The binder, a 94-residue miniprotein, covered a mixed surface on DICTH_1339, a putative regulatory protein from Dictyoglomus thermophilum. An exposed strand offered backbone hydrogen bonds, a neighboring helix completed a hydrophobic patch, and charged side chains lined the rim.

Target sequence: MKLVNIGFGNMVVSSRIVAIISPDSAPIKRFLSDAKTRNELIDATYGRKTRAVLVLDSGHIVLSALHPETIAARIEGGDKEEESY

Starting binder: SFKKRAKKASKEVAKKFKGKKPTDKTVAALLKELRKVAEEIIDEYDEEFKVVVSKKNEKRLARFALRKLREGNETGQALLFILIYALAKRILEQ

Modelled complex:
Amino acid sequence: MKLVNIGFGNMVVSSRIVAIISPDSAPIKRFLSDAKTRNELIDATYGRKTRAVLVLDSGHIVLSALHPETIAARIEGGDKEEESY
Amino acid sequence: SFKKRAKKASKEVAKKFKGKKPTDKTVAALLKELRKVAEEIIDEYDEEFKVVVSKKNEKRLARFALRKLREGNETGQALLFILIYALAKRILEQ
């Protein structure tokens, strides 16, 4: 079991993450709105710009200010770089 | 554009699979259909929409999409859109 930091010390079990996507399309915006209505949206951006949307195997959606590529690299156990925005 | 065609295709595939049970057979059929769509529009692929889905998670995401389509909201269609992008990216990486 590996925990991945998705910003501001927020940790998600990496095996729970099914998809990492950018927020930039109309289908995704409706998707996020629907998740919020269902109380399944977790905002981990701390007011910063949303850069990544994480789809969890539970059906919950997590918003992160980290870029999708940064989160993917952390899951793969690649480079260990300090978080920056 | 790929995004526009992927959105249109996701809507059409959603109609085809609406109400289907999320069995292994249906998951396989859905992924086959989405892969066919991705192949048909691959020449227009763009990186404007970022997607990361591992190969093992494609089935998990497809099953999730089927469940959401049975619930009758647009979440299922959005998941199909995500899958079309993920499958296209996989094809180009081969």

All structures and binding outcomes here were computed rather than measured. Each round compared a variant with the template, the best design up to that point.

## Round 1: N73->I

N73->I was predicted to leave the binder about as potent as the template, and was not kept. The binder's loop residue N73 had no steady partner, and isoleucine only grazed target D34 and R38, apparently finding little to bury itself against.

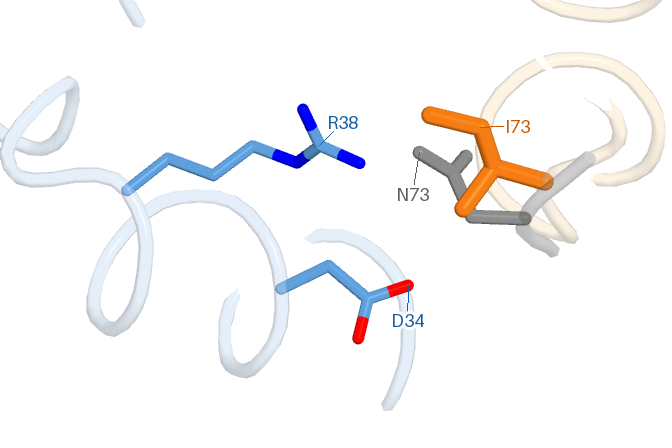
N73->I near target D34 and R38, with the old side chain gray, the new one orange and target residues blue. The close-ups each come from a single predicted structure, whose polar contacts are dashed; some don't hold up in repeat predictions, and the text doesn't count them.

## Round 2: R60->V

The modeled complex suggested that R60->V made little difference to binding, so the template stood. On binder helix 3, arginine had formed a salt bridge with target D57 and a hydrogen bond to the S15 backbone. Valine retained only the packing on target V18, suggesting that those polar links were dispensable here.

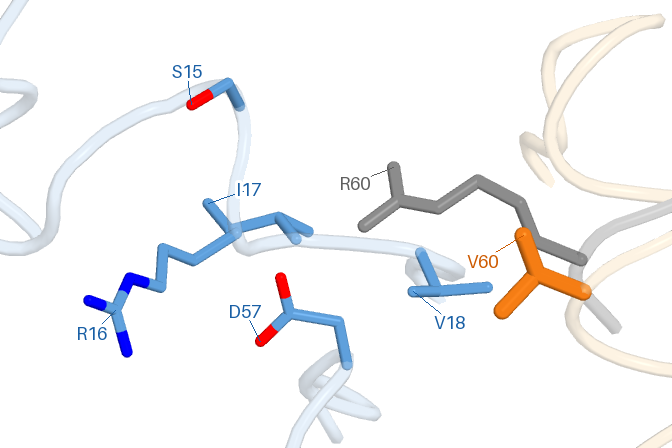
R60->V with target S15, V18 and D57.

## Round 3: E48->T/F49->H

Taken as a pair, E48->T/F49->H appeared to disfavor predicted binding strongly and was dropped. Binder position 48 only brushed the target either way. F49 had rested on target I21 and I28, whereas histidine lay against S25, and neighboring loop residues lost their packing on target I21, S22 and A72. Lost hydrophobic contact is a plausible cause, though neither edit was tested alone.

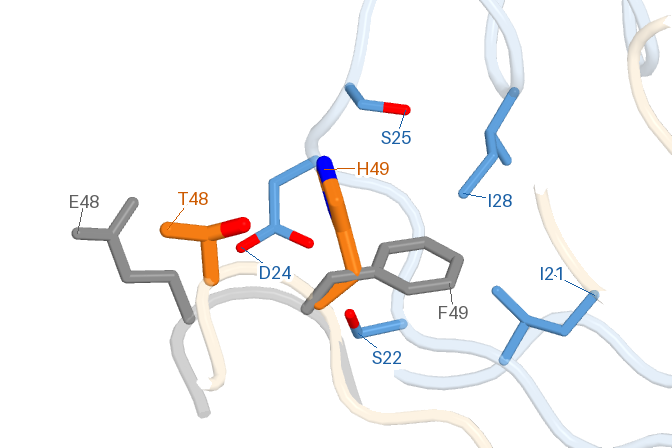
E48->T/F49->H with target I21, S22, D24, S25 and I28.

## Round 4: L79->W

The L79->W variant showed greatly reduced predicted binding and was discarded. Leucine, on binder helix 4, had touched target F31, and tryptophan also reached I21 and V55. However, binder K7, K50 and V51 each lost packing, so the bulky ring may have wedged the surfaces out of alignment.

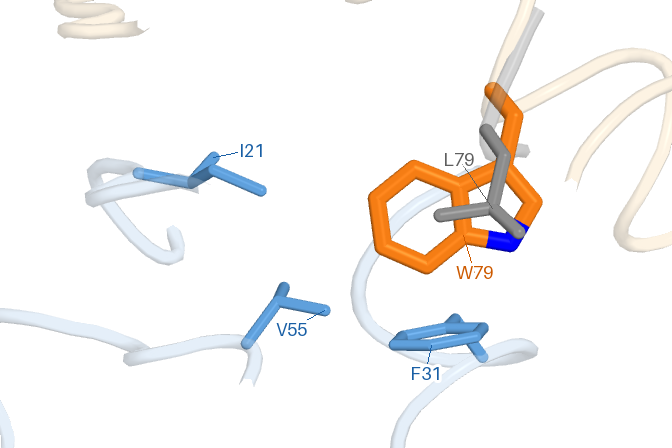
L79->W with target I21, F31 and V55.

## Round 5: K7->D

K7->D was predicted to make the binder more potent, and it entered the template. Both side chains sat against target P27 from binder helix 1, but lysine put a positive charge beside target R30, while aspartate formed a salt bridge with it. Reversing the charge probably helped in this setting.

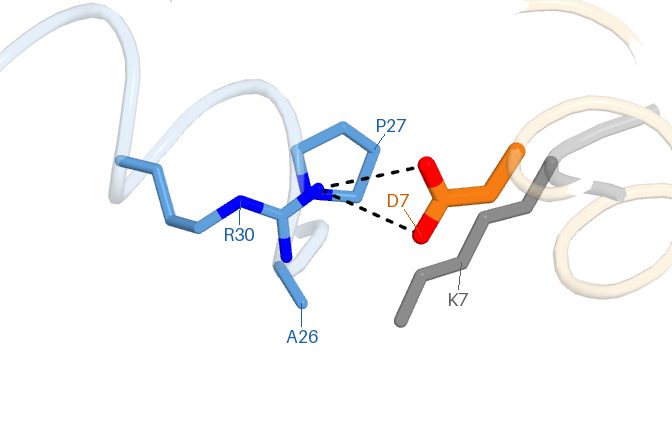
K7->D with target P27 and R30.

## Round 6: F64->L/A78->T

The modeled complex suggested that F64->L/A78->T tightened binding, and both edits were carried forward. On binder helix 3, leucine kept phenylalanine's contact with target G59 but gave up V55. On helix 4, threonine met target F31 as alanine had. Binder L79 regained target F31, while the new D7 salt bridge disappeared. These contacts did not clearly explain the gain.

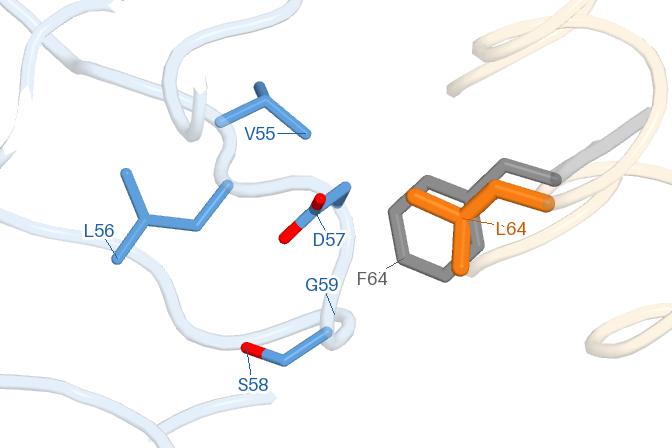
F64->L with target V55, D57 and G59.

## Round 7: N57->M

On its own, N57->M appeared neutral for predicted binding and was not adopted. The binder's N57, on helix 3, had hydrogen-bonded to the backbone of target I17 and touched V18. Methionine lay against both, perhaps making up in packing for the missing bond.

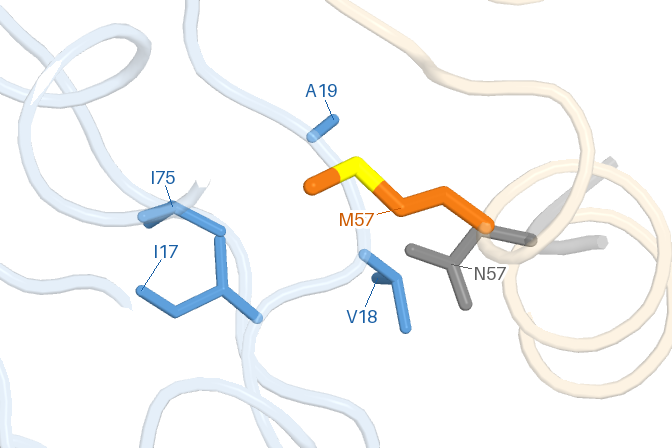
N57->M with target I17 and V18.

## Round 8: T78->A

The T78->A variant showed essentially unchanged predicted binding, so threonine stayed. Either side chain contacted target F31. Because this reversal undid half of round 6 at no clear cost, it pointed to F64->L as the main source of that gain.

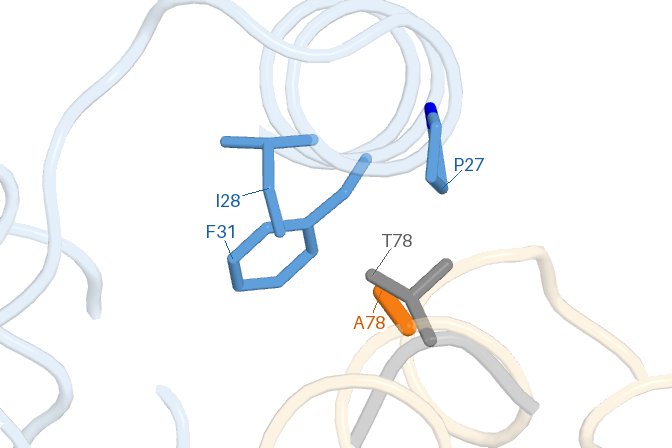
T78->A with target P27, I28 and F31.

## Round 9: V52->M/R60->W

V52->M/R60->W was predicted to render the binder far less potent and was rejected. In the binder's loop, methionine kept the backbone hydrogen bond to target I20 but shifted from A72 to P68 and E69. Tryptophan packed against target V18 and D57 without arginine's polar links. Losing those links had been tolerated in round 2, so the added bulk or the shifted loop contacts seemed likelier causes.

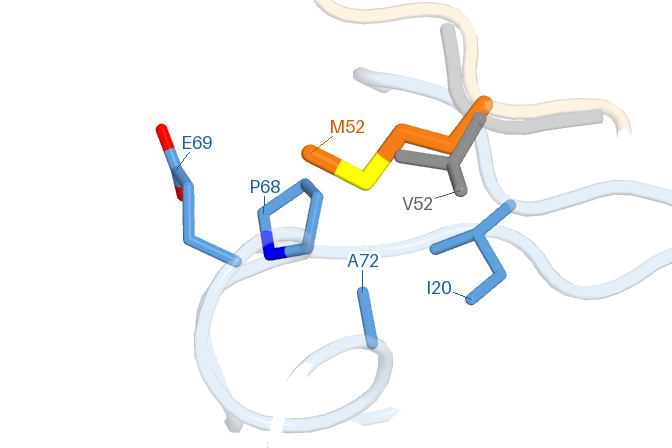
V52->M with target I20, P68, E69 and A72.

## Round 10: D7->K/E48->S

Modeling suggested that D7->K/E48->S left binding about the same, and the template was retained. Lysine only skimmed target P27, where aspartate had packed, and serine lost glutamate's faint touch on target S22. This template already lacked the salt bridge from binder D7 to target R30, which may explain why restoring lysine seemed to cost little.

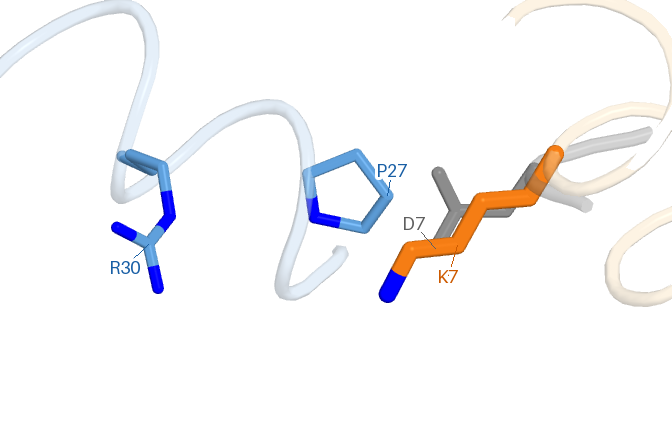
D7->K with target P27 and R30.

## Round 11: N57->D

Taken alone, N57->D appeared binding-neutral in the prediction and was set aside. The aspartate stayed against target V18 but lost the hydrogen bond to the I17 backbone, where binder R60 now made one. As in round 7, the asparagine looked replaceable.

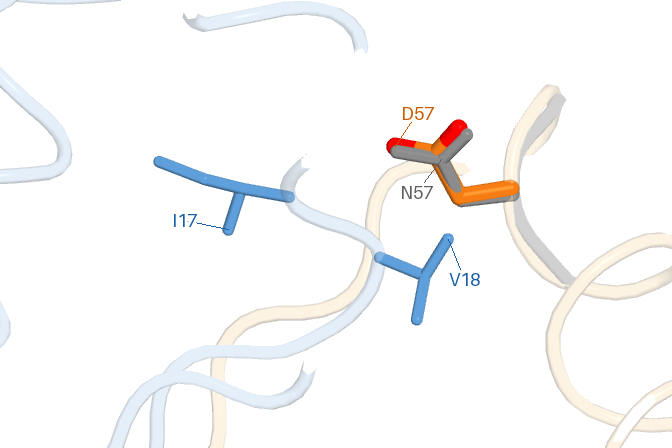
N57->D with target I17 and V18.

## Round 12: K50->T/I82->L

The K50->T/I82->L variant showed sharply reduced predicted binding and was not kept. In the binder's loop, threonine preserved the backbone hydrogen bonds to target S22 but moved its packing from S22 to P68. On binder helix 4, I82 had spanned target I21, I28 and F31, while leucine reached only I21. Thinner packing on this patch may have mattered, but the two effects could not be separated.

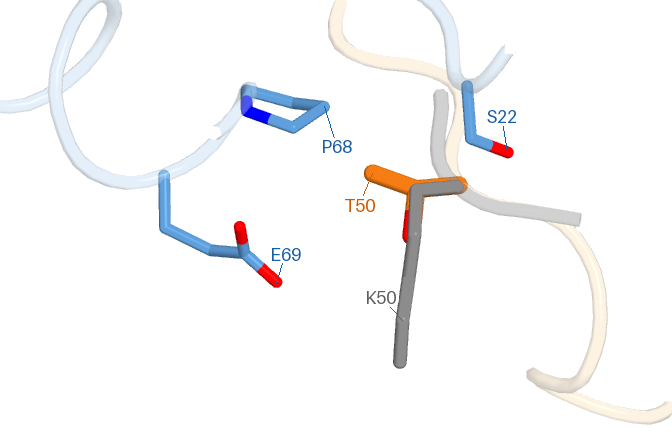
K50->T with target S22, P68 and E69.

## Round 13: E48->L/N57->F

E48->L/N57->F was predicted to make the binder much less potent, leaving the template in place. Leucine settled on target S25, where glutamate had merely grazed S22. Phenylalanine traded the hydrogen bond to target I17 for packing on I17 and V18, as methionine had done harmlessly. Binder V52 lost target A72, but the edited residues' own contacts offered no clear explanation.

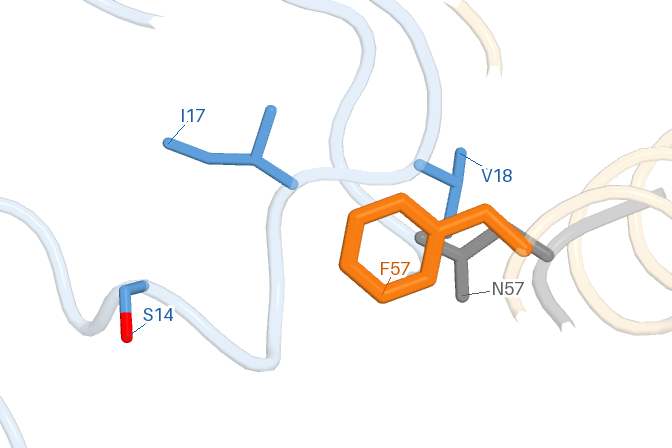
N57->F with target S14, I17 and V18.

## Round 14: K50->W/V51->L

The modeled complex indicated that K50->W/V51->L loosened binding, and the pair was dropped. Tryptophan kept the backbone bonds to target S22 and spread over I20, P68 and E69, while leucine touched I21 as valine had. Binder V52 again lost target A72, hinting that the larger neighbors displaced it.

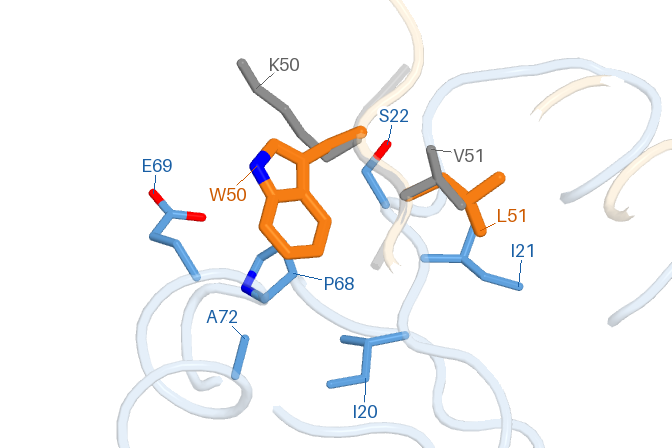
K50->W/V51->L with target I20, I21, S22, P68, E69 and A72.

## Round 15: F49->Y/V52->F

Taken together, F49->Y/V52->F appeared to favor predicted binding slightly, and both joined the template. Tyrosine left target I21 and I28 for S22, D24 and S25, hydrogen-bonding to S25 and the S22 backbone. Phenylalanine kept valine's backbone bond to target I20 and contact with A72, adding packing on I20, P68 and E69. Either edit could have supplied the small gain.

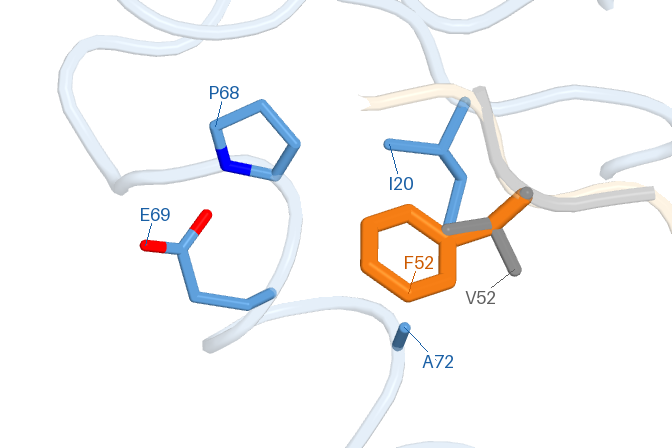
V52->F with target I20, P68, E69 and A72.

## Round 16: E74->P

The E74->P variant showed improved predicted binding and became the template. At the start of binder helix 4, glutamate had placed a negative charge near target D34. Proline, which often suits a helix's first turn, packed against target D34 and R38, while binder G72 and N73 gained hydrogen bonds to target R38 and E40, respectively. Less repulsion and a closer fit probably both contributed.

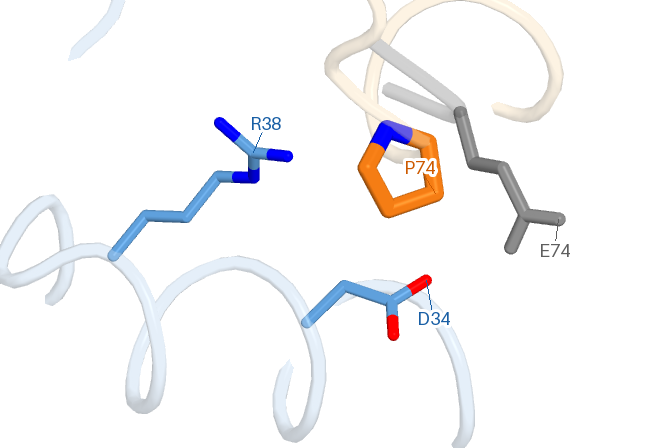
E74->P with target D34 and R38.

## Round 17: F52->W/P74->D

F52->W/P74->D was predicted to leave the binder less potent and was not adopted. Tryptophan held on to target I20 and A72 but exchanged P68 and E69 for I75 and E76, hydrogen-bonding to the latter. Aspartate hardly reached target D34 and R38, and the two hydrogen bonds gained in round 16 vanished. Returning an acid to this spot plausibly hurt, though tryptophan may have shared the blame.

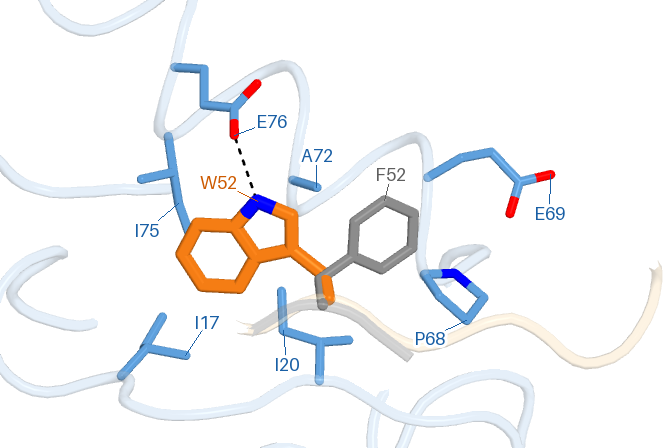
F52->W with target I20, P68, E69, A72, I75 and E76.

## What this target wants

The best design came from round 16 and carried K7->D/F49->Y/V52->F/F64->L/E74->P/A78->T. Its predicted binding was far better than that of the starting design, and its interface was modeled with confidence.

Final binder: SFKKRADKASKEVAKKFKGKKPTDKTVAALLKELRKVAEEIIDEYDEEYKVFVSKKNEKRLARLALRKLREGNPTGQTLLFILIYALAKRILEQ

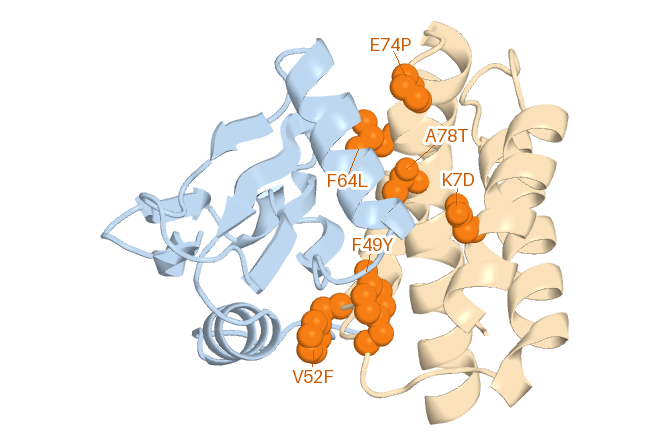
The final complex, with the target pale blue, the binder pale orange and side chains that differ from the start shown as orange spheres.

The predictions favored a binder loop that paired its backbone with target S22 and I20 through positions 50 and 52. Tyrosine at 49 together with phenylalanine at 52 offered a slight edge. Every variant that lost the contact between binder position 52 and target A72 fared worse, although each carried two edits.

Over the target's I21, I28 and F31, the favored design used leucine at 79, phenylalanine at 81 and isoleucine at 82, with either alanine or threonine tolerated at 78. Around that core, the predictions preferred leucine to phenylalanine at binder position 64, proline at 74 and, depending on context, aspartate at 7 facing target R30. Binder positions 57, 60 and 73 tolerated the single edits tried.

The predictions argued most directly against tryptophan at 79 and an acid at 74. They also disfavored pairs of edits that included histidine at 49, leucine at 82, phenylalanine at 57, or tryptophan at 50, 52 or 60. On this surface, extra bulk tended to be favored only when the existing loop and core contacts largely survived it.